Scientist: How does a small helical binder hold a surface where exposed aromatic and aliphatic side chains sit beside several acidic ones? That is the problem at this site on a nucleotidyltransferase domain protein from Carboxydothermus.

The target is: MVPYSEKDIIEQREWLKKRQKRQEEEQKILREEALSKAQEIAEFIREKYGVKDVYLFGSLADENAFFTPISDIDIFIAGKIEGSFFKLVAECVDLAVPFQVHIVLEEDAPASLVEKVYREGKKL

The starting binder is: DEDEEEDESIDEILEEIYNRPDPESPALRRLVARLDDRQARRLVNRAWRAGDRVLIAIYRLIQAAAAQ

Folding the sequences together gives this model.
């Protein structure tokens, strides 16, 4: 086994630090874009589907969670919608591009999720 | 029972998508297009637990059905 030199160890640590800092900045930019999309989606749902309150949950609602290019925008709709769920989904998918979106209606959600959203979710 | 029949229909869709998540499949498009809103919401909630690949395909199938 060939031992690592002190110079090799230092260079590897510096490279990892630079990579981590770059990844953190990219994550921040993606998170800001996803939050903007989430707000647009919420305004659309309230206006077109007669909903008063829309919440964000999941990793996007948690400032300490990682948000990656494959992360979902997790939307919780309080109460009942007026209109077609099919059409709501189709329009939200288009608005969310390039992000994935997951739509949960309160009446369909498990009680534990409902409680968590009202406790920790971000009202949009 | 009606709940068991709904689960069987949703289970059929999930099984097909899990093996081949193809939102362009005419068979899957026909199956999804026959769902009512309640069934579609249950499908989405089940697809969330099945994984990202499946969920993406389900949303694309729903989007295609809505274009009808």
């Amino acid at each position: 086994m060939v031992p690592y030199s002190e110079k090799d160890i230092i260079e590897q640590r510096e490279w990892l630090k630079k990579r981590q800092k770059r990844q953190e900045e990219e994550q921040k930019i993606l998170r800001e874009e996803a939050l903007s999309k989430a707000q647009e989606i919420a305004e659309f749902i309230r206006e077109k589907y007669g909903v008063k309150d829309v919440y964000l949950f999941g990793s996007l609602a948690d400032e300490n969670a990682f948000f990656t290019p494959i992360s979902d925008i997790d939307i919780f709709i309080a109460g009942k919608i007026e209109g077609s769920f099919f059409k709501l989904v189709a329009e939200c998918v288009d608005l969310a591009v390039p992000f994935q979106v997951h739509i949960v209606l309160e009446e369909d959600a498990p009680a534990s999720l409902v409680e968590k959203v009202y406790r920790e979710g971000k009202k949009l | 029972d009606e709940d068991e029949e709904e689960d069987e229909s949703i289970d059929e869709i999930l099984e097909e998508i899990y093996n081949r998540p193809d939102p362009e499949s005419p068979a899957l498009r026909r199956l999804v297009a026959r769902l009512d809103d309640r069934q579609a919401r249950r499908l989405v909630n089940r697809a969330w637990r099945a994984g990202d690949r499946v969920l993406i395909a389900i949303y694309r199938l729903i989007q295609a059905a809505a274009a009808q």

Colleague: All structures and binding effects here are computed, not measured. Binder helices 3 and 4 lie against a target helix bearing F85, F86, V89 and V93, and against the strand around H102. The target's D72, D94, E107 and D108 supply negative charge. Each round is compared with the template, the best design so far.

Scientist: Is the binder's I62F variant predicted to weaken or strengthen the association?

Colleague: Weaken it greatly. I62, on helix 4, rests against the target's F86 and V89, while the variant has no reliable docked position. The ring may not fit a space that suits isoleucine.

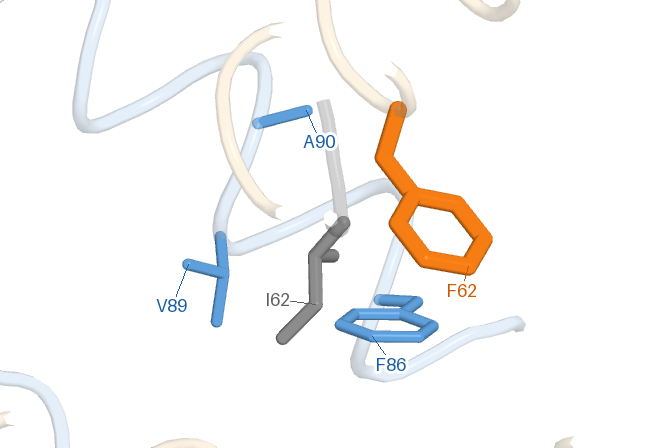
I62F beside target F86, V89 and A90, with the old side chain gray, the new one orange and target residues blue. Only one of the repeated predictions is pictured each time, with dashes for its possible hydrogen bonds; only those that persist from model to model count as bonds in the text.

Scientist: Would D36S/R49F tighten or loosen the modelled grip?

Colleague: Tighten it, and this becomes the template. Both are binder loop positions. Residue 36 only grazes the target's F86 before and after, and neither side chain at 49 makes a lasting contact. The contacts don't explain the gain, and neither change can take the credit alone.

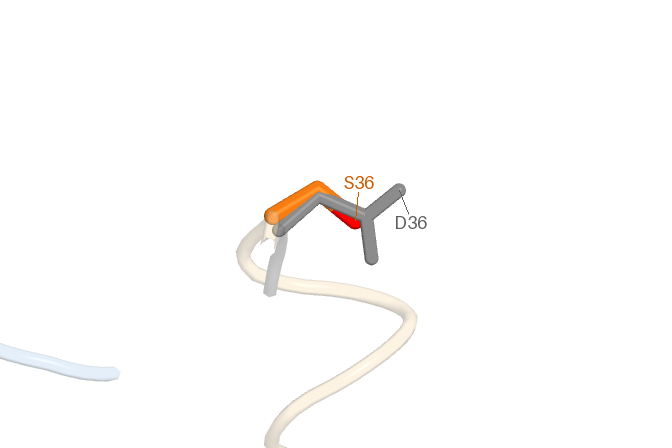
D36S, with no target residue near enough to draw.

Scientist: Would L35F bind weaker than the template, or stronger?

Colleague: Much weaker, the prediction says. The binder's loop residue L35 just brushes the target's F86, and with phenylalanine no dependable complex emerges. So slight a contact explains little; perhaps the leucine supports the binder's own fold.

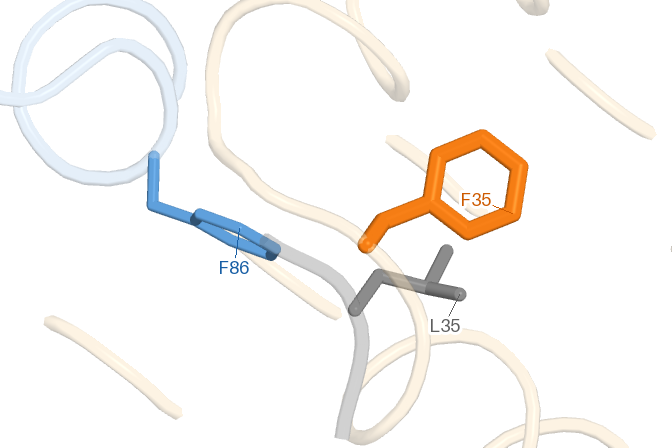
L35F laid onto the earlier design's pose, beside target F86.

Scientist: Does I62L weaken or strengthen the computed association?

Colleague: Weakens it. Leucine meets the same target residues, F86 and V89. It has isoleucine's size but branches farther from the backbone, so shape seems to matter here, as the phenylalanine result also suggests.

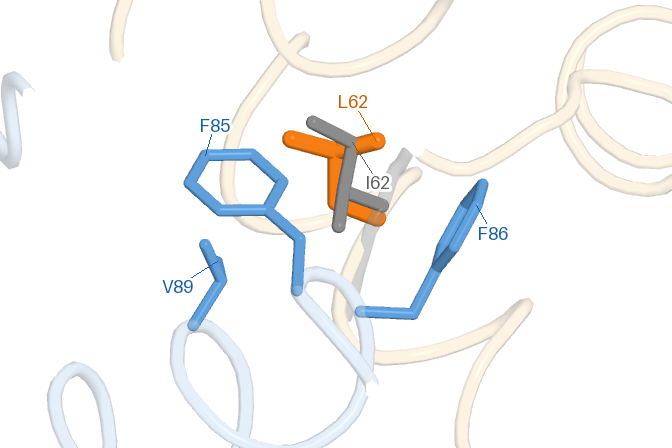
I62L with target F85, F86 and V89.

Scientist: Is N45A expected to tighten or loosen the grip?

Colleague: Tighten it, so A45 joins the template. On binder helix 3, asparagine hardly reaches the target's D108, whereas alanine sits against it. A small side chain that favors helix formation may let the surfaces settle closer.

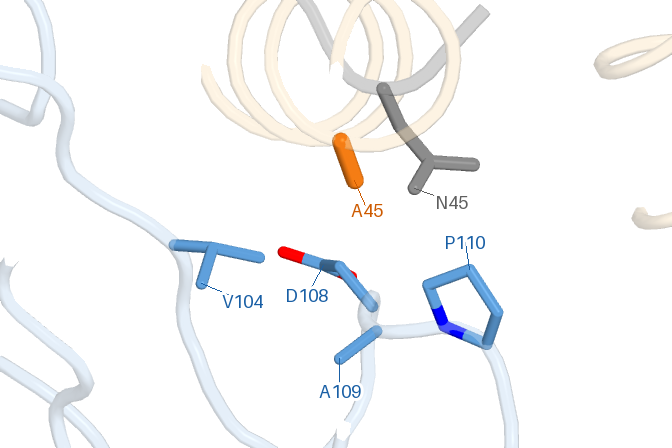
N45A with target V104, D108, A109 and P110.

Scientist: Would A45Q bind weaker or stronger?

Colleague: Far weaker, by prediction. Glutamine keeps the contact with the target's D108 and adds a hydrogen bond to its backbone. Binder D37 also gains a hydrogen bond to target S84, and binder Y59 a contact with target I103. More contacts need not mean a better fit: both amides at 45 trail alanine, which suggests limited room.

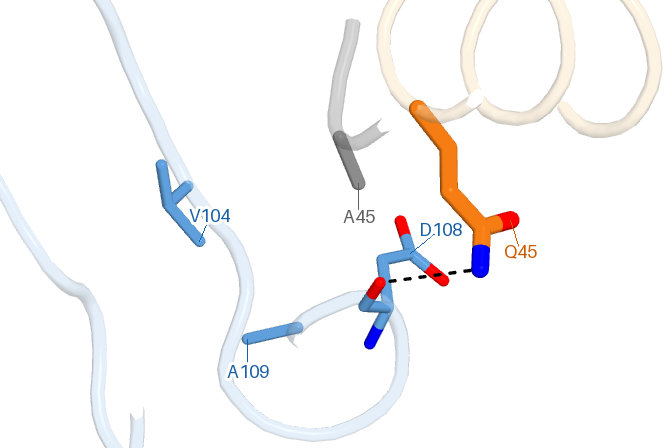
A45Q with target V104, D108 and A109.

Scientist: Does L35A/A66Q weaken or strengthen the predicted association?

Colleague: Weakens it sharply. In the template, L35 skims the target's F86 and A66, on helix 4, lies against it. The variant cannot be placed with confidence. Lost support in the loop or crowding at 66 could be responsible.

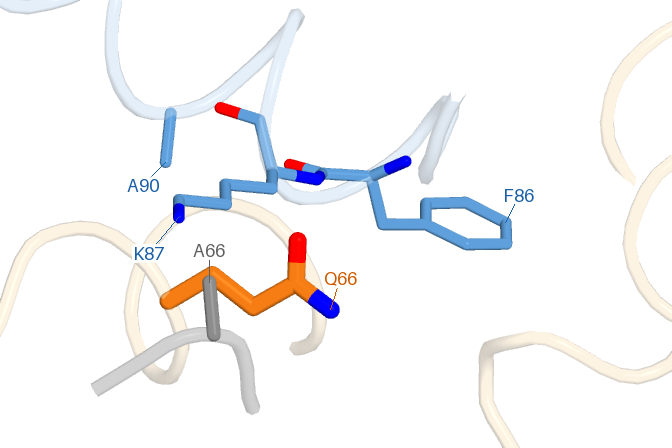
A66Q with target F86, K87 and A90.

Scientist: Would A40S tighten or loosen the grip?

Colleague: Loosen it badly, in the model. A40, on binder helix 3, nestles against the target's F85 and F86, and serine leaves the docking uncertain. A hydroxyl is probably costly to bury against two nonpolar rings.

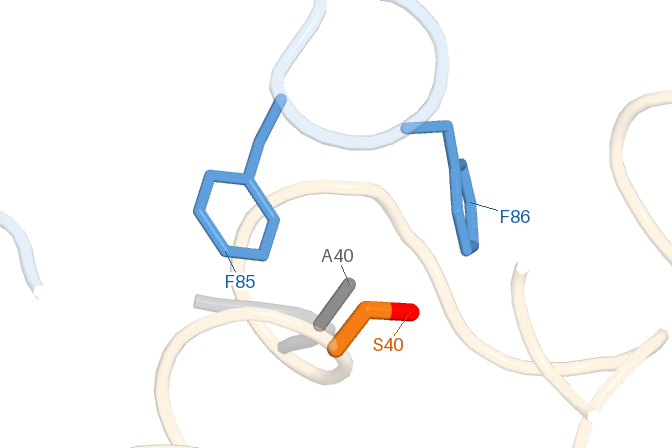
A40S with target F85 and F86.

Scientist: And would A40G bind weaker or stronger than the template?

Colleague: Much weaker, as computed, again without a trustworthy pose. Glycine removes the methyl that touches those rings and tends to destabilize helices. Together with serine, it suggests that this spot needs a small nonpolar side chain.

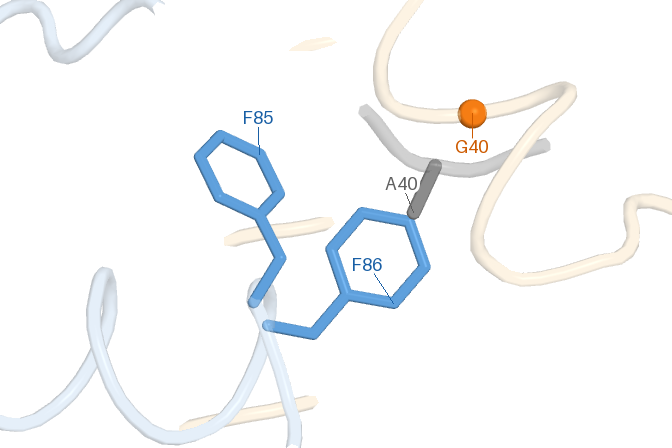
A40G with target F85 and F86.

Scientist: Does L55K/A66T weaken or strengthen the association?

Colleague: It is predicted to weaken it greatly. On helix 4, lysine keeps leucine's contact with the target's H102 and adds a salt bridge to D72. Threonine keeps F86 and also reaches A90, whose backbone gains a hydrogen bond from binder Q63. These additions don't account for the loss. Partly burying a charge might cost something, as might a beta-branched residue in a helix, but the two changes aren't separated.

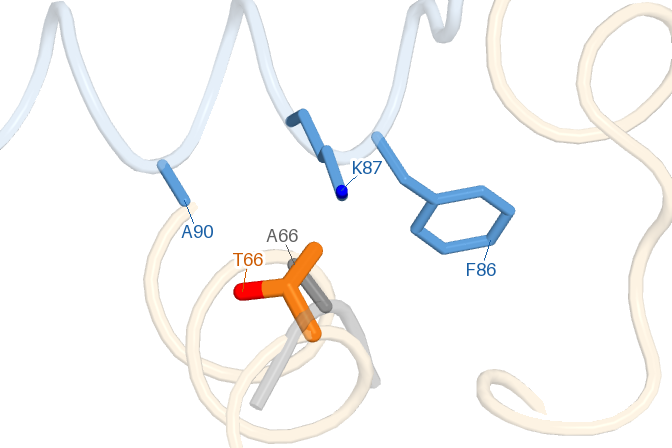
A66T with target F86, K87 and A90.

Scientist: Would R41F tighten or loosen the predicted grip?

Colleague: Loosen it severely. From binder helix 3, R41 lies along the target's F85, L105 and D108 and forms salt bridges with E107 and D108. Phenylalanine cannot pair with those acids, a likely reason the variant finds no convincing pose.

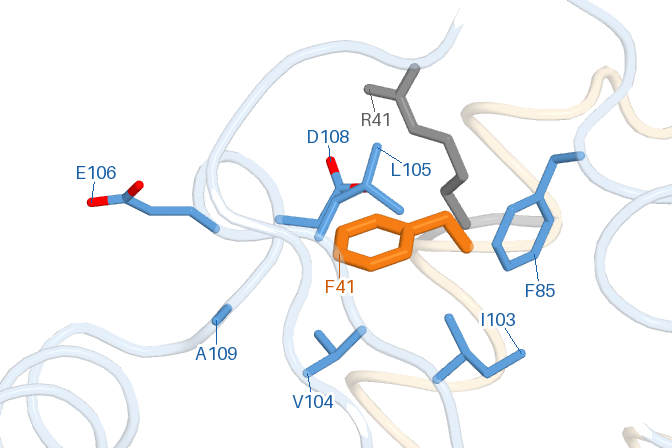
R41F laid onto the earlier design's pose, with target F85, L105, D108 and their neighbors.

Scientist: Would L55F/Y59R bind weaker or stronger?

Colleague: Far weaker, in the calculation, with no settled placement. The template's L55 touches the target's H102. Y59, also on helix 4, covers V89, V93 and H102 and hydrogen-bonds to the backbone of I103. Arginine may suit that largely nonpolar patch poorly, or phenylalanine may crowd H102.

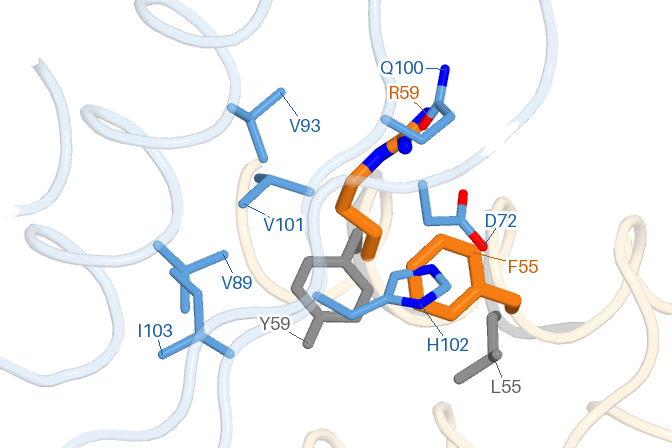
L55F/Y59R laid onto the earlier design's pose, with target V89, V93, H102, I103 and their neighbors.

Scientist: Does R41K weaken or strengthen the modelled association?

Colleague: Weakens it a great deal, and the docking is unreliable. Lysine keeps the positive charge, so charge alone seems insufficient. Arginine's longer reach and broad guanidinium group probably let it engage both target acids, which neither replacement matches.

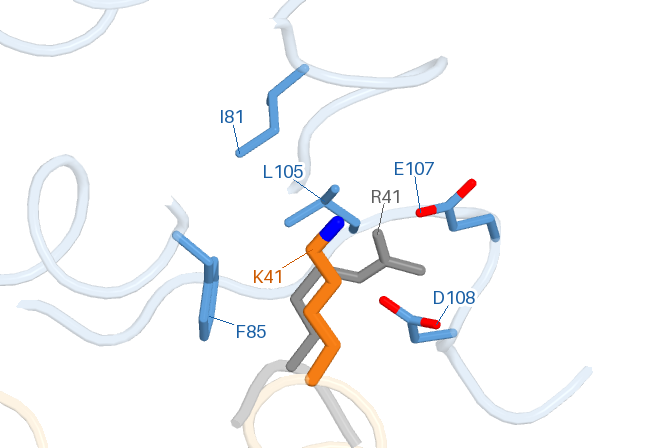
R41K with target I81, F85, L105, E107 and D108.

Scientist: Now that the template carries A45, would I62L tighten or loosen the grip?

Colleague: The prediction is again a looser one. Leucine still meets the target's F86 and V89, but binder Y59 loses touch with V93. The preference for isoleucine holds in both backgrounds.

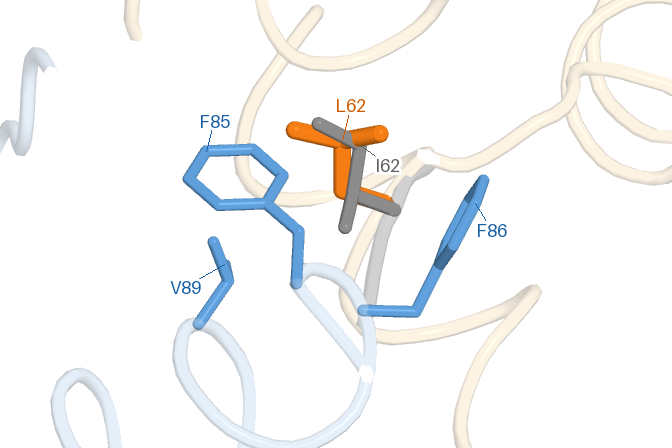
I62L beside target F85, F86 and V89.

Scientist: Would R46I bind weaker or stronger?

Colleague: It is expected to be much weaker, and yields no credible complex. R46, on binder helix 3, has no persistent target contact, so the interface doesn't explain this. It may stabilize the binder or offer useful charge near an acidic surface.

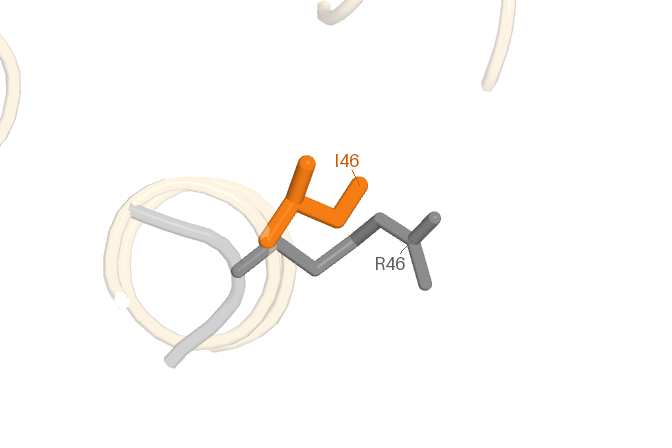
R46I, with no target residue within drawing range.

Scientist: Does Y59H weaken or strengthen the predicted association?

Colleague: Strengthens it, and H59 is carried forward. Histidine keeps the target's V89 and H102 and the hydrogen bond to the I103 backbone, but gives up V93. Binder F49 now contacts target L113. The smaller ring may preserve the hydrogen bond while letting the binder sit more snugly.

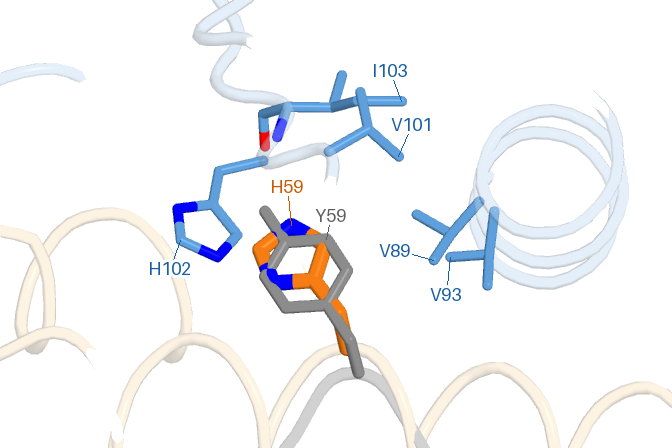
Y59H with target V89, V93, V101, H102 and I103.

Scientist: Which design comes out best overall?

Colleague: The one carrying D36S/N45A/R49F/Y59H. It is predicted to bind far better than the start, with a confidently modelled interface.

Its sequence is: DEDEEEDESIDEILEEIYNRPDPESPALRRLVARLSDRQARRLVARAWFAGDRVLIAIHRLIQAAAAQ

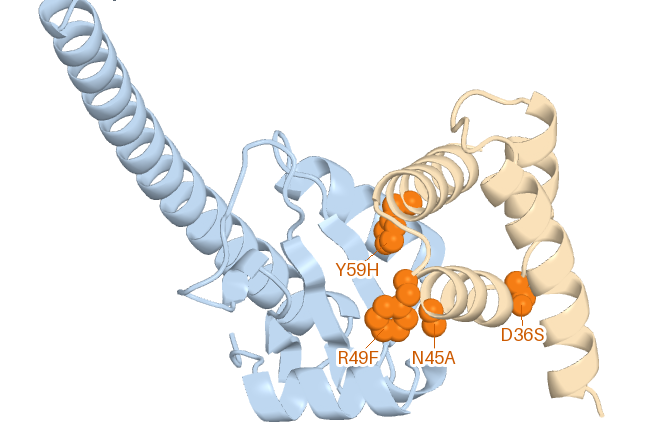
The final complex, target pale blue and binder pale orange, with side chains that differ from the start as orange spheres.

Scientist: So what does this target want from a binder?

Colleague: The predictions favor closely fitted nonpolar side chains around its F85, F86 and V89: alanine at binder position 40 and isoleucine at 62, supported by V44, A65 and A66. By the target's E107 and D108, they favor arginine at 41 and a small alanine at 45. At 59 they favor histidine, bonded to the target's I103 backbone.

Binder W48 spreads over the target's F57, H102, V104 and L113, with binder F49 also at L113 and L55 at H102. Binder D37, R60 and Q63 hydrogen-bond to the target's F85 backbone, Q100 and D94, respectively. Of these binder residues, W48, D37, R60 and Q63 go unvaried, so their importance is inferred from contacts.

The predictions argue against serine or glycine at 40, leucine or phenylalanine at 62, amides at 45, and lysine or phenylalanine at 41. They also favor keeping L35 and R46, despite their scant contact with the target, and caution against assuming that an added hydrogen bond or salt bridge improves a design.